Side-chain swaps in a nanobody against a MarR family regulator

How does a binder grip a surface that is partly small alanine side chains and partly charged groups that prefer water? Alanines offer little to hold, while covering a charge is costly unless it finds a polar partner. This site, on a DNA-binding MarR family transcriptional regulator from Sphingosinicella, presents both difficulties.

Target sequence: MGPIRLDTFLPYRFAVLSDRLSQRLAQVYEGCGLSSPQWRVLAAVAEKPGRSAQDVVRMTPMEKATVSRAVSALIARGLLRREADDRDGRTSRLTLTGEGERLYGEIAPGVLGVEADIAARCDKAGMLAAIDAIEAGLAAQLEDAAVDTVPARG

Starting nanobody: QWQLVESGGGLVQAGGSLRLSCTASGFTIDDYLMGWYRQTAGNEREWVAFINSDGYTDYADSVKGRFTISRDNAKNTVYLQMNSLKPEDTAVYYCAAAEKGMRDPPIYWGQGTPVTVSS

Computed backbone of the complex, before any changes:
């Protein structure tokens, strides 16, 4: 009946580590006037141009309102542009402007440097495998009894 | 069009072996967490095995040592080799794919392939 020991409780340890890593990454780009949400949106769109704000919400741990404000700020600053998706009239696609691409290119090497320092301190492949195992288990818990497959789209 | 198609199920005597296949179309399995699950008539879905893009595997305790998951990226196919089968392995077996590193990942399921193990 003793209390949960937080220093050995994986959900707590991951939450604290995530926050600490975010603070470390912010040191790379905050001098460029970007907040963490703005950087995350910029990076998500840089990785795959044409992502919608809804795609970013699905990918990241950010709330919908936080993503919306970050997108608006990036557009206002001329780093991001919104284009209508003709197939879905209500969904806009996000792309980096030329200035957005230039700024991303200035920041990305420093962000990769932080990641390399982390990777040098651990078995990155083993860590990713452990994360994959946890995610696979969570995926099983999220789907409860659908026996029908997602149909092939013609 | 995204699709997962399982095959290789059937009727087998206890102690026998079966090899299940799961072929993906519309996406490459390289980018996904791939797994096998099974479900009995009581609507109980049970994780069986997973394999990641680097070849790391893990198994439910109930099948460890008897089942082997593998992948062939050139054929866009994941396999489940099932040895020393027991009547309690009787279930519909499903292949599944989930994107890695997403907060709310879509999960793609096959239609399932039934496996019956008779005593």
């Amino acid at each position: 009946m003793g209390p949960i020991r937080l220093d050995t409780f994986l959900p707590y340890r991951f939450a604290v580590l995530s926050d600490r890593l975010s603070q470390r990454l912010a040191q790379v780009y905050e001098g460029c006037g970007l907040s963490s949400p703005q950087w995350r949106v910029l990076a998500a769109v840089a990785e795959k141009p044409g992502r919608s704000a809804q795609d970013v919400v699905r990918m990241t741990p950010m709330e919908k309102a936080t993503v919306s404000r970050a997108v608006s700020a990036l557009i206002a600053r001329g780093l991001l542009r919104r284009e209508a998706d003709d197939r879905d009239g209500r969904t806009s696609r996000l792309t980096l402007t030329g200035e957005g691409e230039r700024l991303y290119g200035e920041i990305a090497p420093g962000v990769l440097g932080v990641e390399a320092d982390i990777a040098a301190r651990c078995d990155k492949a083993g860590m990713l495998a452990a994360i994959d195992a946890i995610e696979a288990g969570l995926a099983a818990q999220l789907e409860d009894a659908a026996v029908d497959t997602v149909p092939a789209r013609g | 069009q995204w699709q997962l198609v399982e095959s290789g199920g059937g009727l087998v005597q206890a102690g026998g072996s079966l090899r299940l296949s799961c072929t993906a179309s519309g996406f490459t399995i390289d980018d996904y967490l791939m797994g096998w699950y099974r479900q009995t008539a009581g609507n109980e879905r049970e994780w069986v095995a997973f394999i990641n893009s680097d070849g790391y595997t893990d198994y439910a305790d109930s099948v460890k040592g008897r089942f082997t998951i593998s992948r062939d990226n050139a054929k866009n196919t994941v396999y489940l080799q099932m040895n020393s089968l027991k009547p309690e392995d009787t279930a519909v077996y499903y292949c599944a794919a989930a994107e890695k590193g997403m907060r709310d990942p879509p999960i793609y399921w096959g239609q399932g392939t039934p496996v019956t193990v008779s005593s």

All structures and changes in binding described here are computed, not measured. Residues are numbered sequentially along each chain, without an antibody scheme, and CDR1 to CDR3 are the nanobody's binding loops. Each variant makes its swaps in the baseline, the best binder so far, and is compared with it.

1. Q: What do L33V+I107V, in CDR1 and CDR3, do to the starting design?
A: The variant comes out far behind in the prediction and is dropped. Binder L33 lies against target D132, E135 and A136, and binder I107 against target A139. With valines there, the model finds no reliable placement. Shorter side chains may leave gaps, but this pair cannot show which matters.

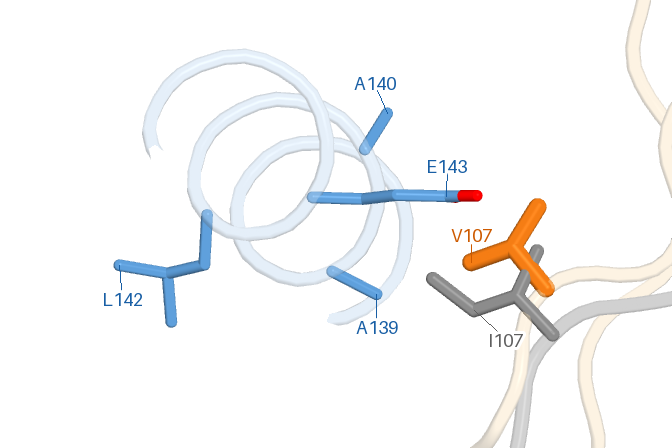
I107V near target A139, A140, L142 and E143, with the old side chain gray, the new one orange and target residues blue. Throughout, dashed lines are the polar contacts of just the one model drawn; the description keeps to bonds found in a majority of the models.

2. Q: How does N52D in CDR2 fare?
A: It is expected to reduce affinity sharply, so N52 stays. The asparagine hydrogen-bonds to target D132. Aspartate removes the amide donor and would set one negative charge beside another, which plausibly explains why no convincing complex emerges.

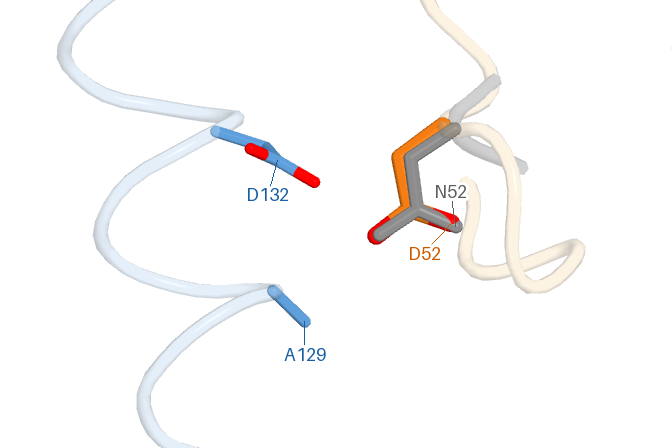
N52D, laid onto the earlier design's pose, with target A129 and D132.

3. Q: What follows from Y108W in CDR3?
A: The prediction is about level, and the baseline stands. Neither ring holds a consistent contact with the target, so the extra bulk appears to go unused. Binder L33 loses its contact with target E135 at no evident cost.

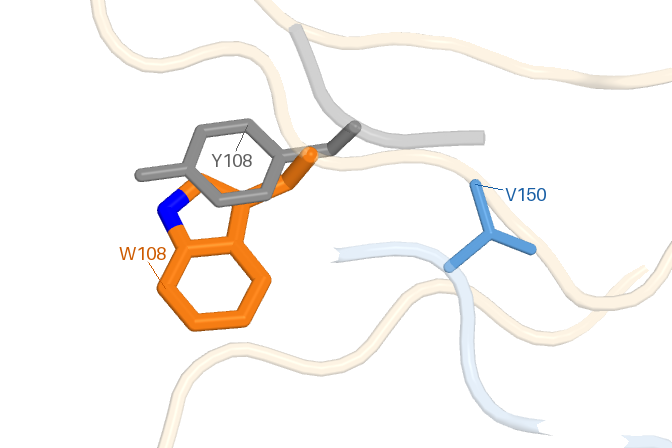
Y108W with target V150.

4. Q: What does L33V do alone?
A: It comes out far behind in the prediction and is rejected. Leucine's fit against target D132, E135 and A136 gives way to an uncertain binding position. This swap is enough to account for variant 1's result. Valine, shorter and branched nearer the backbone, probably cannot meet the helix in the same way.

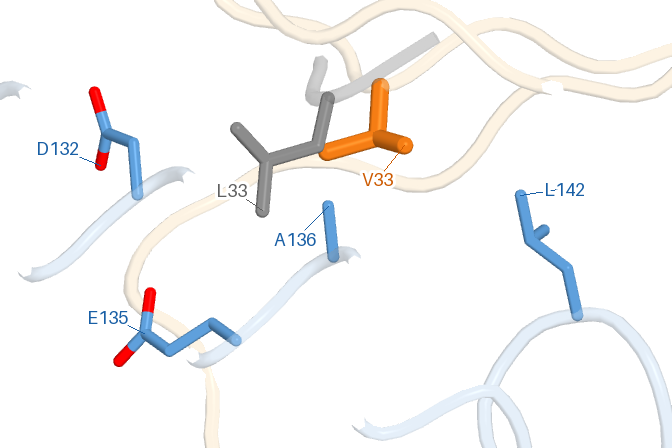
L33V with target D132, E135, A136 and L142.

5. Q: Where does M102Q in CDR3 leave the design?
A: Expected affinity is essentially unchanged, and M102 remains. Methionine touches target R58 and M59, while the similarly long but more polar glutamine keeps only M59. Binder R45 gains contact with target A140, and binder L33 loses target E135. These small shifts may offset one another.

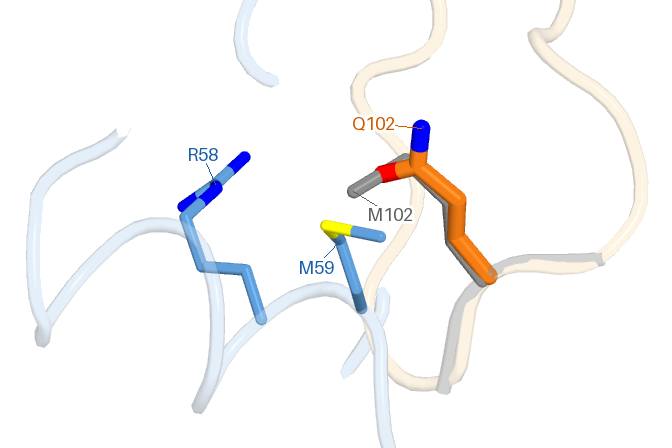
M102Q beside target R58 and M59.

6. Q: What happens with L33R+F50M, in CDR1 and CDR2?
A: The pair is expected to reduce affinity greatly and is discarded. Binder L33 and F50 together cover target D132, A133, E135 and A136, whereas the variant cannot be placed with confidence. Arginine might suit the acids in charge but not in shape, and methionine lacks a flat ring to lay over the alanines. Either could be responsible.

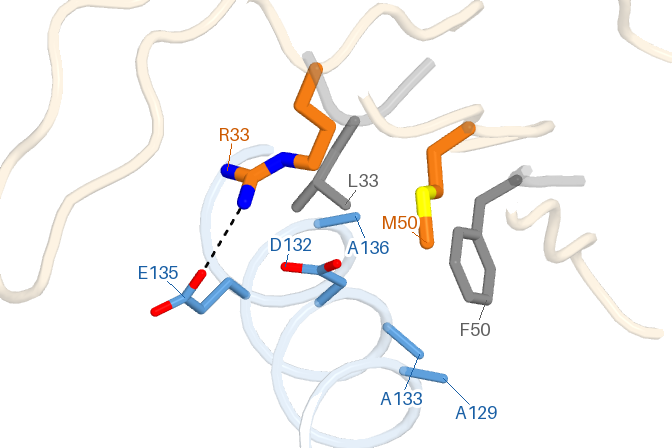
L33R+F50M with target D132, A133, E135 and A136.

7. Q: What is the effect of E99M in CDR3?
A: It roughly ties in the prediction, so E99 is retained. Neither side chain steadily engages the target, which may be why removing the charge matters little here. The contact between binder L33 and target E135 again disappears.

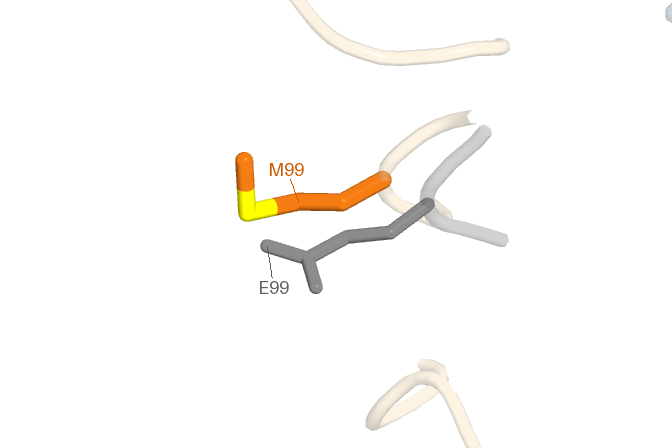
E99M, with no target residue close enough to be drawn.

8. Q: How do L33D+R103I, in CDR1 and CDR3, compare with the baseline?
A: They come out far behind in the prediction and are not kept. Binder R103 hydrogen-bonds to the backbone of target V57 and T60 and rests against P61. Isoleucine's side chain cannot make such bonds, and aspartate at binder position 33 would face target acids D132 and E135. No dependable complex is modelled, and the two effects cannot be separated.

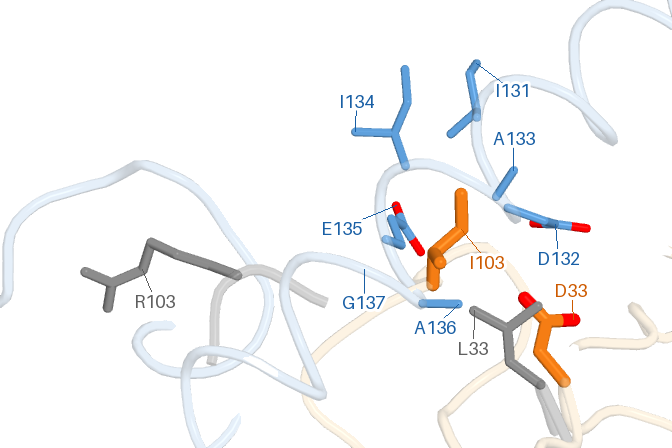
L33D+R103I, laid onto the earlier design's pose, with target D132, E135, A136 and their neighbours.

9. Q: What comes of G101T in CDR3?
A: The swap is expected to reduce affinity severely, and glycine stays. Its backbone hydrogen-bonds to target E135, but with threonine the binder has no settled position. The loop may need glycine's small size or its unusual freedom of backbone angles.

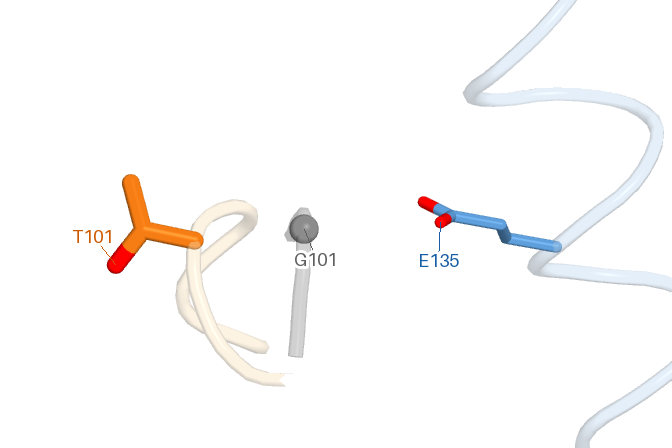
G101T with target E135.

10. Q: What about lysines in CDR2 and CDR3, N52K+G101K?
A: In the prediction this variant falls far behind, leaving the baseline intact. The original residues hydrogen-bond to target D132 and E135, respectively. Lysines could in principle pair with those acids, yet no credible arrangement appears, suggesting that at least one does not fit.

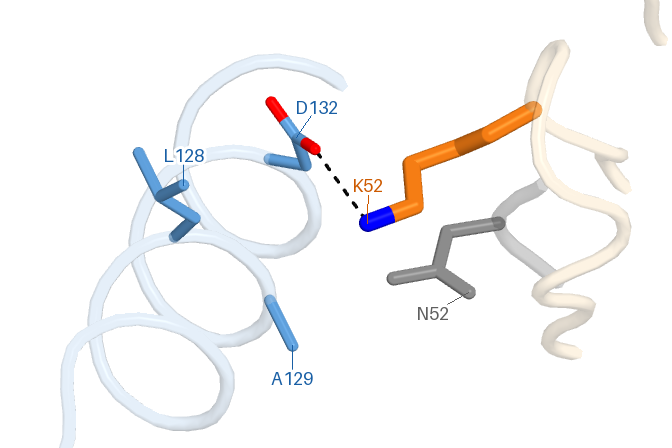
N52K with target L128, A129 and D132.

11. Q: How does the design respond to I107E in CDR3?
A: It comes out behind in the prediction, so I107 is kept. Isoleucine makes a nonpolar contact with target A139, while the glutamate variant's placement is uncertain. An alanine methyl group probably offers a carboxylate nothing in return for the water it would shed.

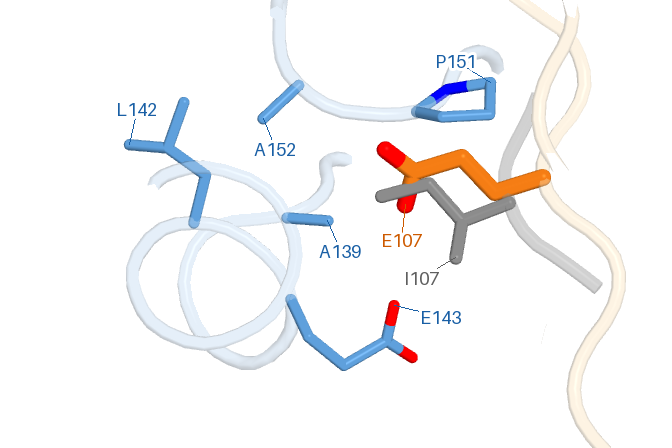
I107E with target A139, L142, E143 and P151.

12. Q: What does Y56W in CDR2 bring?
A: Predicted affinity stays about the same, and the swap is not adopted. Tyrosine sits against target A129, and tryptophan reaches G126 as well. Either aromatic ring seems acceptable, with no clear reward for covering more helix.

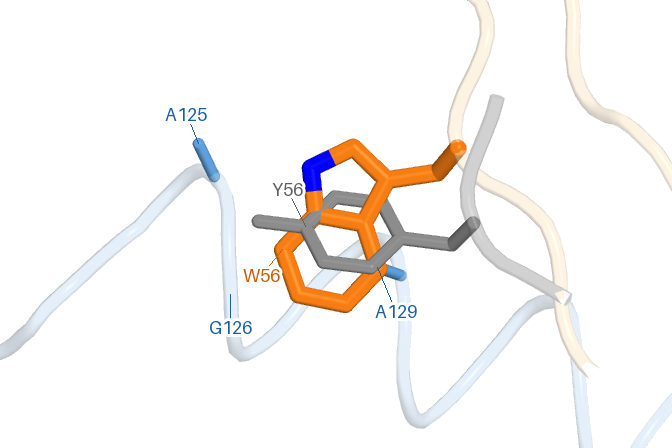
Y56W with target A125, G126 and A129.

13. Q: What results from A98I+D104R, both in CDR3?
A: The variant comes out ahead in the prediction and becomes the baseline. Binder I98 reaches target A139, where alanine had no lasting contact. Binder R104 keeps the backbone hydrogen bond with target R58 and now also leans against that residue. Binder I107 and W109 gain backbone hydrogen bonds with target V147, binder Q1 meets target P151, and W109 leaves target E143. Fuller packing and backbone pairing may explain the gain, but neither swap can be credited alone.

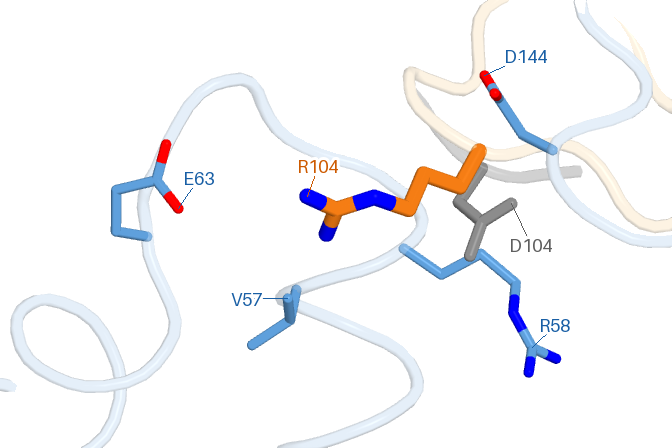
D104R with target V57, R58, E63 and D144.

14. Q: How does P106R in CDR3 turn out?
A: It is expected to enhance affinity and joins the baseline. Proline only grazes target R58, A145 and V147, whereas arginine lies against R58 despite their like charges. Binder E99 gains a salt bridge with that same target arginine, which may offset the repulsion. Contacts of binder Q1, Y37 and M102 with target P151, A139 and R58, respectively, are lost.

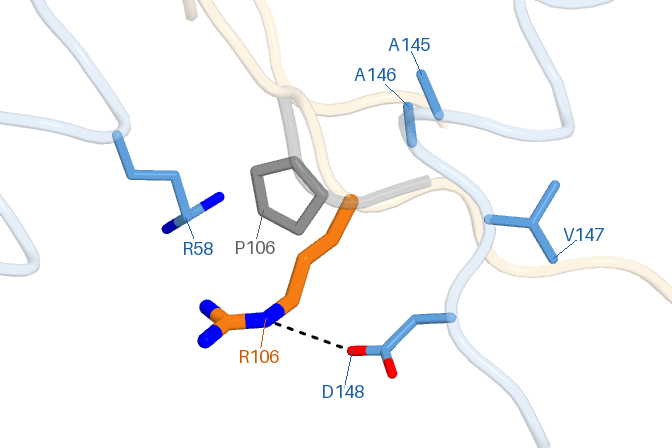
P106R with target R58, A145, A146, V147 and D148.

15. Q: What does G101R do in this CDR3?
A: It lands far behind in the prediction and is set aside. In place of glycine's backbone bond to target E135, arginine forms a salt bridge with target E47 but approaches the positive target R51. Binder W47 loses target A136, and binder R103 loses its backbone bond with target M59. As with threonine, adding a side chain here seems to upset the loop's fit.

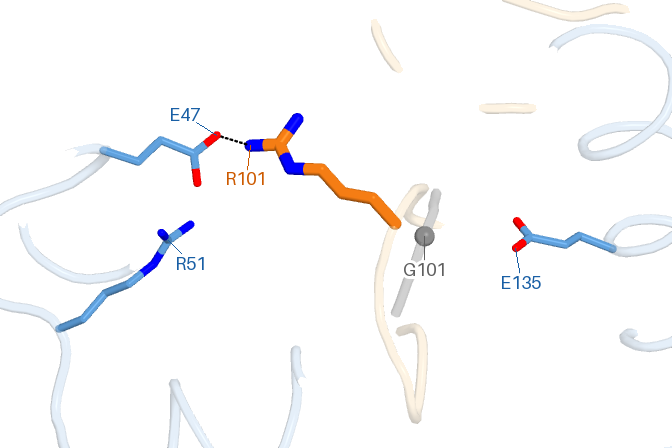
G101R with target E47, R51 and E135.

16. Q: Where do R106P+I107V, both in CDR3, lead?
A: Together they are expected to reduce affinity, so the baseline holds. The restored proline still touches target R58, without the like-charge pairing, while valine only brushes target A139, which isoleucine rests against. Undoing the earlier gain and loosening that contact may both contribute.

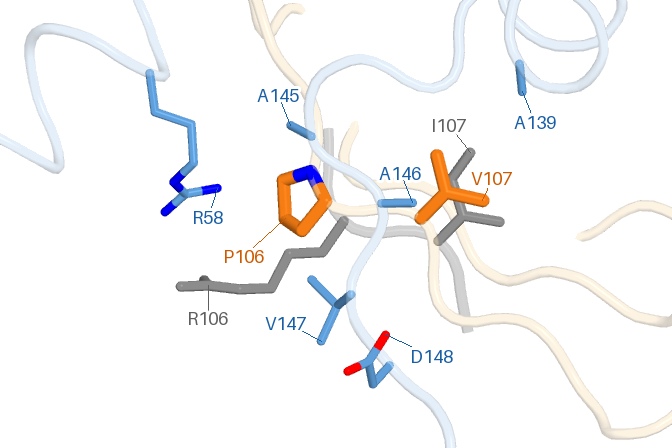
R106P+I107V with target R58, A139, A145 and V147.

The best design overall is variant 14, carrying A98I+D104R+P106R. It comes out far ahead of the start in the prediction, with moderate confidence in its modelled interface.

Final nanobody: QWQLVESGGGLVQAGGSLRLSCTASGFTIDDYLMGWYRQTAGNEREWVAFINSDGYTDYADSVKGRFTISRDNAKNTVYLQMNSLKPEDTAVYYCAAIEKGMRRPRIYWGQGTPVTVSS

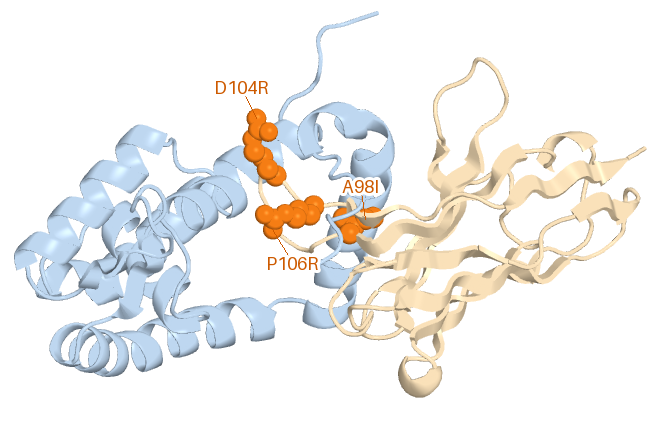
The whole final complex, with the target pale blue, the binder pale orange and side chains that differ from the start as orange spheres.

What does this target want from a binder? Along its alanine-rich helix, the predictions favor nonpolar and aromatic side chains with enough reach: binder L33 and F50 around target D132 to A136, tyrosine or tryptophan at binder position 56, and binder I98 and I107 against target A139. Neutral hydrogen bonders complete this face, with binder N52 meeting target D132, binder Y37 the backbone of target A136, and the backbone of binder G101 meeting target E135.

Around target R58 to E63, they favor a CDR3 that pairs backbone to backbone through R103 and R104. Binder R103 also forms a salt bridge with target E63, while binder R106 and E99 share target R58. The support for I98 and R104 applies only to the pair.

The predictions argue against shortening binder L33, placing an acid at position 52 or 107, or giving position 101 a larger residue. Adding positive charge simply because target acids lie nearby is not favored either, since shape and fit appear to come first.